Side-chain swaps in a minibinder against an ASCH domain-containing protein

The target, an ASCH domain-containing protein from Actinomycetes: MTSPELGRIMLISVHPRHVERILDGTKTVELRRTKPAIDPGQPAVIYATMPSGALVATCRIAAVEVSAPSRLWRTVGSAAQVSRAEFDRYYCNSTIAVALHLNDVRPLSDPVTLGQLRARSRFHPPQTWHFVNERDLRFMLGGHPSAHVMAELITC

The starting design, a minibinder of 67 residues: MATIVIVVERVGNRYVLEIKEGGEITTVIEVPPEAVDRVARRVARQIRKELNVTPTVEYVERRRRRQ

Folding the sequences together gives this model.
């Protein structure tokens, strides 16, 4: 019996300007200050924050890289699609830096808007990220056109 | 100058790459099993290119079918 031990989805909030770079393939790394409790390969759904306010893409967290900020810049600076000044400001009070390497990015042809999510649930966009299980995801999406794409993520 | 070692170890269903400089872990990269060789080669190439040092790559076999 193959159990879906990783049957949860990482909902990750990303600013629209970074979402644009993720969708066009130039940004393959998402930067964070804390390490999420995930195994590599974690299925994820990108929530584009306001003004977009929607689930816009699926992906997987292919690798998790942790180092001091200065070292991380040397390895992933260009892949993160941020300026050196933005990078330094983001990490100015941090002793560690986390790079979430993204792969398998697939835009949703039908984004799921915040309003659509709230019509079915007490959905709150994650401040940084949070997790939803298979049952909750099904309830949140209902009959939305993108529900089938999300179901494929859950099956591995 | 400190030596650079990439220690590759399987931990459960993931591989952990630890980059050690002078014995200190400076970077930790976690990857799925299918990506480990590709990532290890890429990291070694980046280190060689940026620091002009050829790192040692050490694979630590932790999984034993029996002891």
């Amino acid at each position: 019996m193959t159990s879906p031990e990783l049957g949860r989805i990482m909902l990750i909030s990303v600013h629209p300007r970074h979402v644009e770079r993720i969708l066009d393939g130039t940004k393959t790394v998402e930067l964070r200050r804390t390490k999420p409790a995930i195994d590599p390969g974690q299925p994820a759904v990108i929530y584009a924050t306001m003004p977009s306010g929607a689930l816009v893409a699926t992906c997987r967290i292919a690798a998790v890289e942790v180092s001091a900020p200065s070292r991380l810049w040397r390895t992933v600076g260009s892949a993160a699609q941020v300026s050196r000044a933005e990078f330094d400001r983001y990490y100015c009070n941090s002793t560690i830096a986390v790079a979430l390497h993204l792969n398998d990015v697939r835009p949703l042809s039908d984004p799921v808007t915040l309003g659509q999510l709230r019509a079915r649930s007490r959905f709150h966009p994650p401040q940084t990220w949070h997790f939803v299980n298979e049952r909750d995801l099904r309830f949140m999406l209902g009959g939305h056109p993108s529900a089938h794409v999300m179901a494929e993520l859950i099956t591995c | 100058m400190a030596t650079i070692v990439i220690v590759v170890e399987r931990v459960g269903n993931r591989y952990v790459l630890e980059i050690k400089e002078g014995g200190e872990i400076t970077t930790v990269i976690e990857v799925p099993p299918e990506a480990v060789d590709r990532v290890a080669r890429r990291v070694a190439r980046q280190i060689r290119k940026e620091l002009n040092v050829t790192p040692t790559v050490e694979y630590v076999e932790r999984r034993r079918r029996r002891q």

The site centers on a target strand running from Ala62 to Ser67, flanked by a loop bearing Lys35 and Pro40 and a helix bearing Arg71, Arg74 and Thr75. The binder's third strand lies alongside the target strand, with backbone hydrogen bonds from binder Val28 to target Val66 and from binder Glu30 to target Val64. Binder Arg14, Glu21 and Glu30 form salt bridges with target Asp39, Arg71 and Lys35, respectively. Every structure and effect described here comes from computation, and none has been measured.

(1) With Thr26Trp, binding is predicted to be much weaker than for the starting design. Thr26, on the binder's third strand, rests against target Arg71, whereas the tryptophan variant has no reliable placement on the target. The indole ring may be too large for this spot.

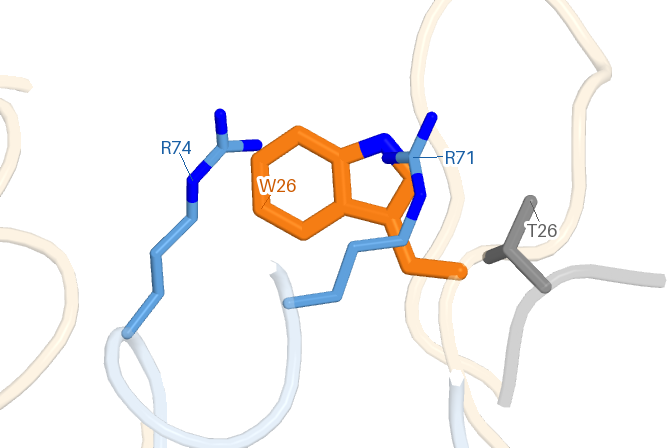
Thr26Trp near target Arg71 and Arg74, with the old side chain gray, the new one orange and the target's residues blue. These views use one predicted model apiece and draw its polar contacts as dashes; the discussion ignores those that don't recur across predictions.

(2) With Asn13Glu, predicted binding comes out weaker than for the starting design. Asn13, in a binder loop, only grazes target Asp39, and the variant cannot be positioned with confidence. Repulsion between the new carboxylate and Asp39 is a plausible cause.

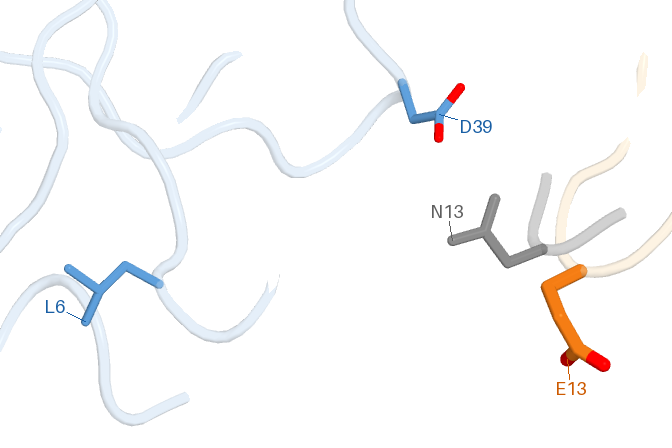
Asn13Glu with target Leu6 and Asp39.

(3) Introduced together, Arg14His and Glu30Arg produce a predicted loss in binding, and no dependable complex emerges. Both original residues, on the binder's second and third strands, touch target Pro40 and form salt bridges. Histidine is poorly suited to replace the bridge to target Asp39, and arginine would bring a like charge toward target Lys35. Either could be responsible.

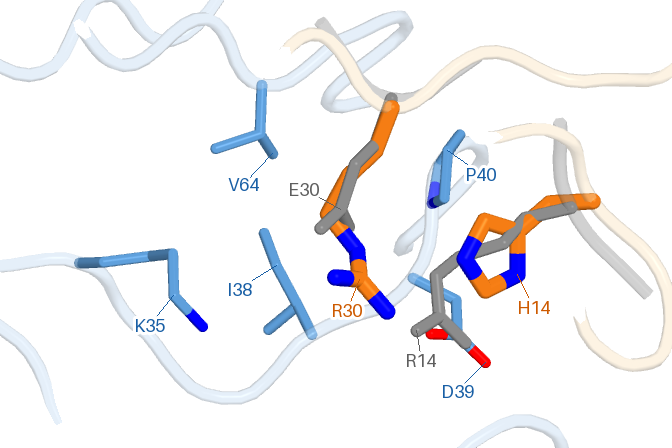
Glu30Arg and Arg14His with target Lys35, Asp39, Pro40 and Val64.

(4) The Val31Gln mutant looks like a large step backward in predicted binding. Val31, on the binder's third strand, brushes target Pro40, Ala62 and Ala63; with glutamine, the binding mode is uncertain. A longer, polar side chain probably suits these nonpolar surroundings poorly, and may also support the strand less well.

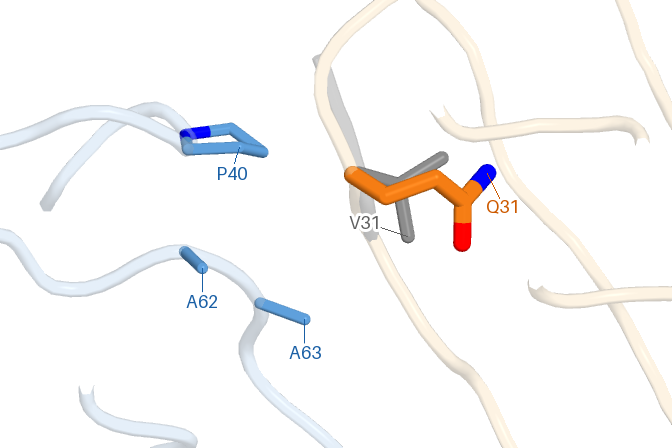
Val31Gln with target Pro40, Ala62 and Ala63.

(5) Calculations indicate that Val28Ile with Ile29Leu disfavors complex formation. Binder Val28 pairs with target Val66 through the backbone, and binder Ile29 leans on target Glu65. The variant yields no trustworthy arrangement, suggesting that the paired strand is sensitive to side-chain shape, although the two swaps cannot be separated.

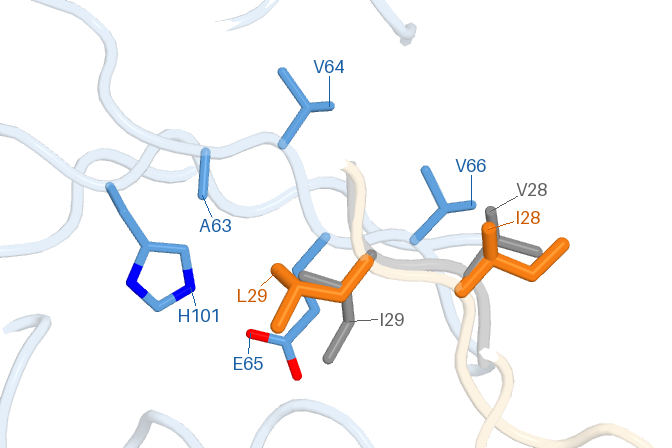
Ile29Leu and Val28Ile with target Val64, Glu65 and Val66.

(6) Provided Val28Met is present, the binder's hold on the target is expected to loosen. The starting design's backbone bond to target Val66 gives way to an uncertain placement. Methionine is longer than valine and lacks its strand-favoring beta branch; since the isoleucine variant also fares poorly, added size may be the common difficulty.

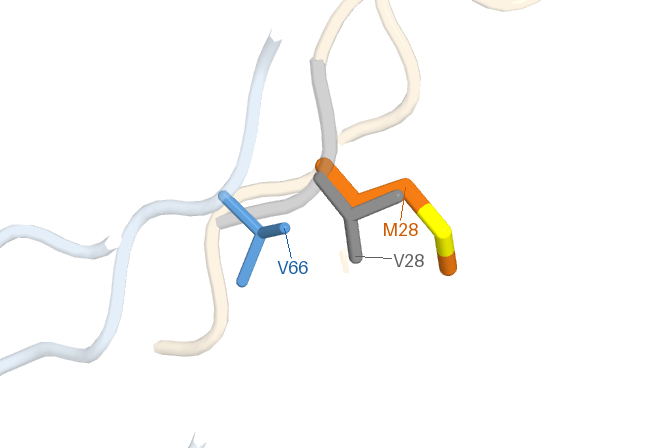
Val28Met with target Val66.

(7) With Pro32Met, predicted target binding is greatly enhanced, and this becomes the best design so far. Pro32, in the loop after the binder's third strand, scarcely reaches target Pro40 and Ala62. Methionine settles against both, adds Gly41 and Arg60, and forms a backbone hydrogen bond with Ala62. Proline has no amide hydrogen to donate, so the swap plausibly extends strand pairing while covering more surface. The binder also shifts: its Val31, Arg38 and Val43 gain contacts with target Ala63, Asn103 and Thr75, respectively, while its Val28 loses the bond to Val66.

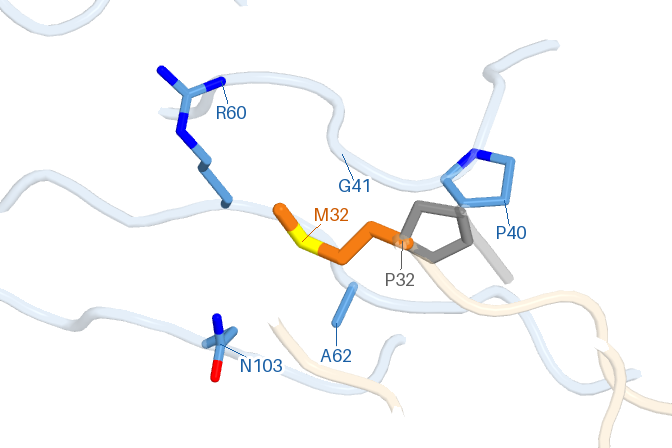
Pro32Met with target Pro40, Gly41, Arg60 and Ala62.

(8) With Thr27Trp and Lys49Leu, predicted binding comes out much weaker than for the best design so far. On the third strand, Thr27 touches target Glu65; tryptophan hydrogen-bonds to it and spreads across Ser67, Arg71 and Thr75. On the binder's helix, leucine forfeits the lysine's hydrogen bond to target Ser78. Binder Thr26 and Leu51 also lose contact with target Arg71 and Arg74, so the large ring may displace its neighbors, though the lost lysine could matter too.

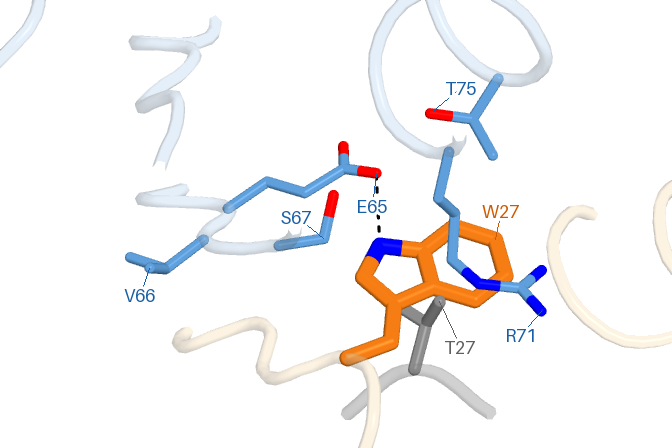
Thr27Trp with target Glu65, Ser67, Arg71 and Thr75.

(9) Introduced into the best design so far, Val11Asp and Val28Thr produce a predicted gain in binding, and both are carried forward. Position 11, on the binder's first strand, makes no lasting target contact before or after. Binder Thr28 restores the backbone bond to target Val66, and binder Glu30 regains its bonds to Lys35 and Val64, while the helix loses contacts with target Trp73 and Ser78. Threonine keeps valine's size and branching but adds a hydroxyl, which may suit the paired strand; an indirect contribution from Asp11 remains possible.

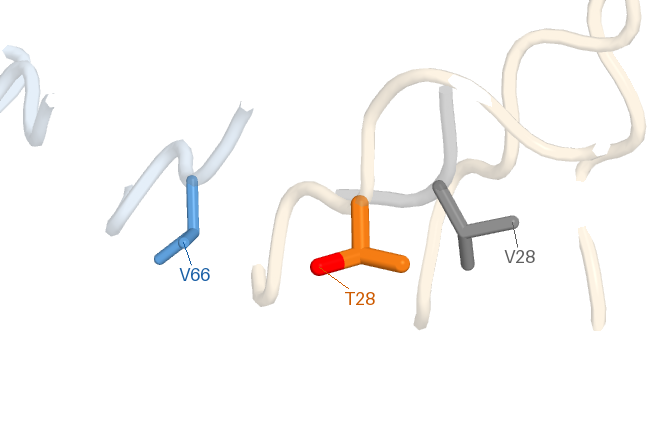
Val28Thr with target Val66.

(10) The mutant carrying Thr27Ala and Gln46Tyr looks like a wash in predicted binding and is not retained. Alanine gives up the threonine's packing against target Glu65 and Ser67. On the binder's helix, tyrosine keeps the glutamine's contacts with target Thr75 and Val76, reaches Gly77, and hydrogen-bonds to Ser78 and the Ala79 backbone. The changes may offset each other, or both may matter little.

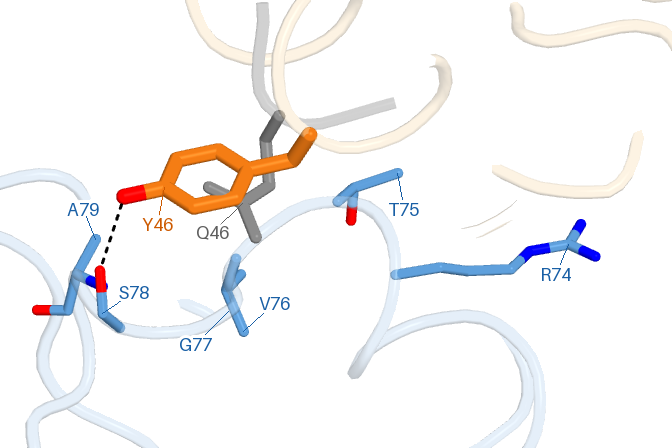
Gln46Tyr with target Thr75, Val76, Gly77, Ser78 and Ala79.

(11) Calculations indicate that Glu21Ala with Glu30Gln disfavors complex formation. Alanine, on the binder's second strand, abandons salt bridges to target Arg71 and Arg74. Gln30 still touches target Pro40 but loses the bridge to Lys35 and the backbone bond to Val64, and the bond to Val66 disappears too. Removing two acids that face basic target residues is a likely cause, with their shares unresolved.

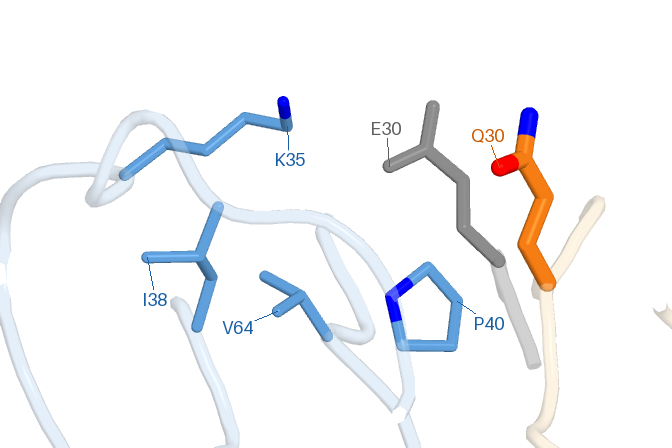
Glu30Gln with target Lys35, Pro40 and Val64.

(12) Provided Arg42Lys and Val43Phe are present, the binder's grip is expected to stay about the same, and neither helix swap is kept. Lysine hydrogen-bonds to target Thr28, which arginine only skims here, and phenylalanine adds target Glu65 and His101 to the valine's contact with Thr75. Binder Gln46 and Ile47, however, lose their packing against Val76 and Thr75, so the added bulk seems to redistribute contact.

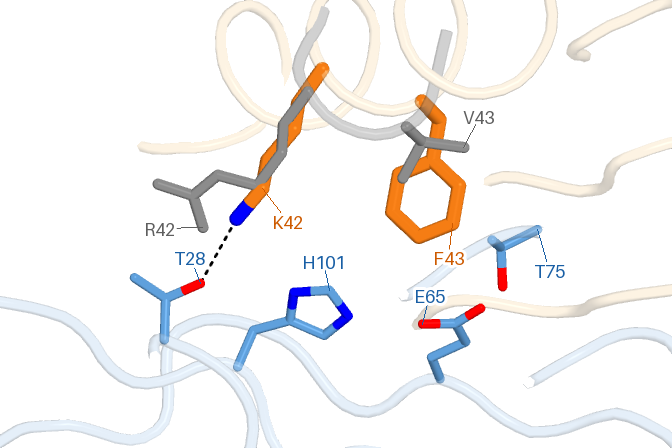
Val43Phe and Arg42Lys with target Thr28, Glu65, Thr75 and His101.

(13) With Met32Ala and Leu51Asp, predicted target binding is diminished. Ala32 keeps the backbone bond to target Ala62 and contact with Pro40, but misses Gly41. Asp51, on the binder's helix, trades the leucine's packing against target Arg74 for a salt bridge, while binder Glu21 and Arg38 lose their links to Arg71 and Asn103. Reduced nonpolar contact at either position could explain the result.

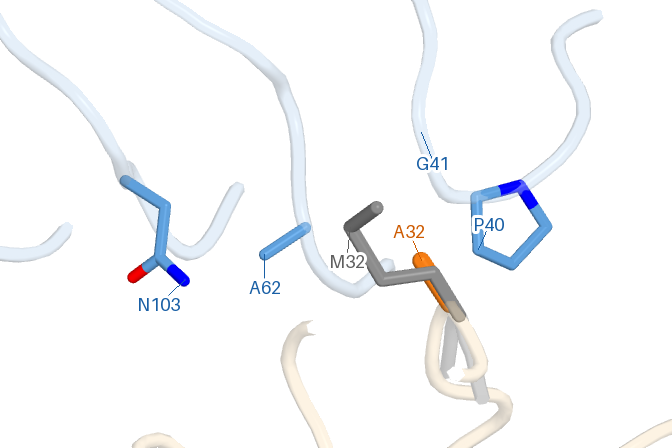
Met32Ala with target Pro40, Gly41 and Ala62.

(14) With Arg14His and Thr26Val, predicted binding comes out stronger than for the best design so far, and both swaps are adopted. Arg14 by now has no persistent target contact, whereas histidine lies against target Pro40. Valine preserves the threonine's shape and its contact with target Arg71, perhaps matching the aliphatic part of that side chain better. Neither swap can be credited alone. Arg14His also appears in design 3, but with a different partner and while Arg14 still holds a salt bridge.

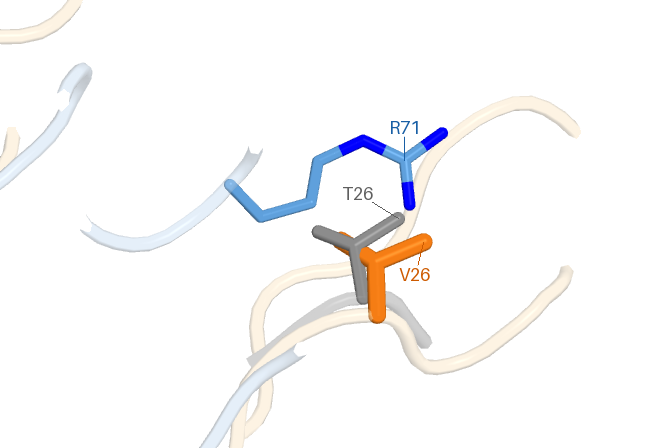
Thr26Val with target Arg71.

(15) Introduced into the best design so far, Arg42Ala produces no net change in predicted binding and is not kept. The arginine's hydrogen bonds to target Thr28 and His101 vanish, leaving alanine in faint contact with Thr75. The binder's strand loses contacts with target Glu65, Val66 and Ser67, while new ones form with Arg60, Leu102 and Asn103. Arg42 thus appears dispensable, possibly because the interface readjusts.

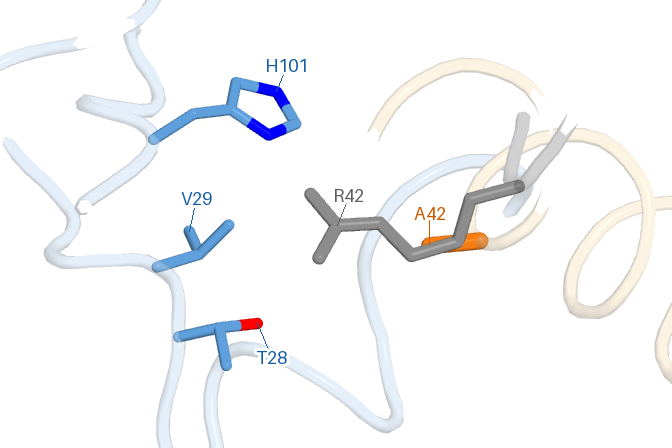
Arg42Ala with target Thr28, Val29 and His101.

(16) The mutant carrying Thr27Val and Ala35Ile looks like a step backward in predicted binding. Valine retains the threonine's contacts with target Glu65 and Ser67 and adds Arg71. Isoleucine, on the binder's helix, presses against target Ala62, which alanine hardly reaches. These added contacts do not explain the loss.

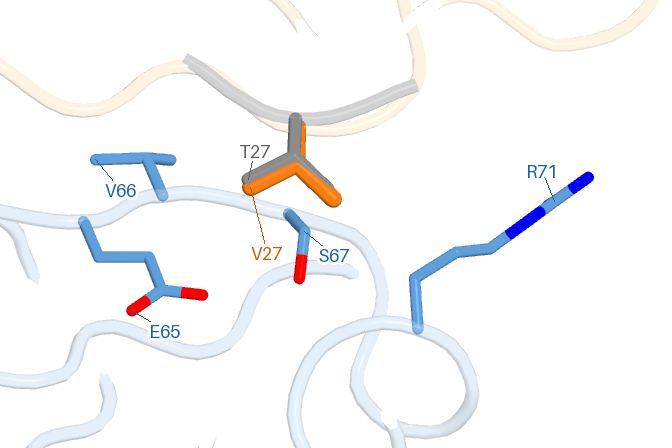
Thr27Val with target Glu65, Ser67 and Arg71.

(17) Calculations indicate that Thr3Arg with Thr27Val is neutral toward complex formation, and the pair is not retained. Position 3, in a binder loop, stays off the target, and Val27 meets target Glu65 and Ser67 as threonine does. Valine therefore seems tolerated, which points to Ala35Ile as the likelier liability in design 16, perhaps through crowding.

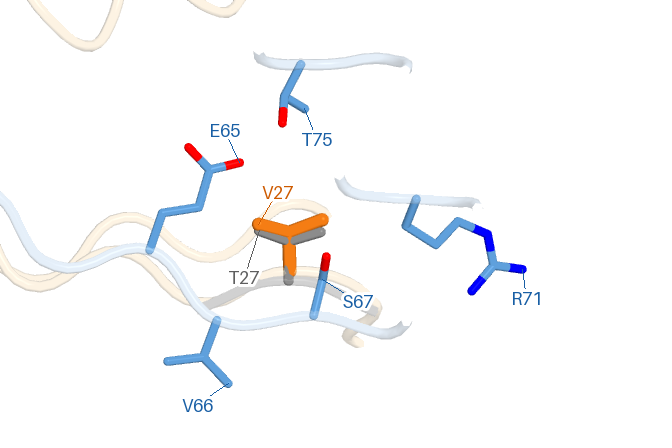
Thr27Val with target Glu65, Val66 and Ser67.

The best overall is design 14, which carries Val11Asp, Arg14His, Thr26Val, Val28Thr and Pro32Met. It has a confidently modelled interface and is predicted to bind far better than the starting design.

Its sequence: MATIVIVVERDGNHYVLEIKEGGEIVTTIEVMPEAVDRVARRVARQIRKELNVTPTVEYVERRRRRQ

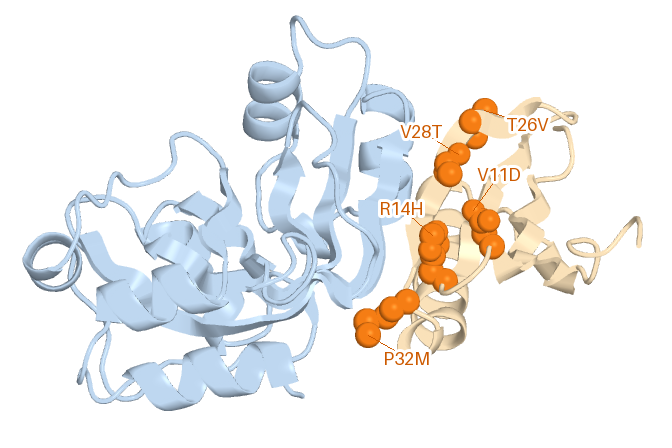
The final complex, with the target pale blue, the binder pale orange and the side chains that differ from the start as orange spheres.

For this target, the predictions favor a binder strand that pairs with the backbone at Ala62, Val64 and Val66. The clearest gain comes from methionine at binder position 32, which offers both a backbone amide and a flexible nonpolar side chain near target Pro40 and Gly41. Along the strand, compact beta-branched residues are preferred: valine at 26 and 31, threonine or valine at 27, and threonine at 28. Binder positions 21 and 30 appear to want glutamate, facing target Arg71 and Arg74 on one side and Lys35 on the other, while histidine at 14 suits target Pro40. The binder's helix covers target Arg74 and Thr75 with nonpolar Val43, Ile47 and Leu51, and position 42 is permissive. Several of these preferences rest on paired swaps and are correspondingly tentative.

The predictions argue against tryptophan at binder position 26 and probably 27, larger residues at 28, glutamine at 31, proline at 32, an acid beside target Asp39, and probably bulk at binder position 35. Extra contacts from a large side chain do not by themselves bring stronger predicted binding.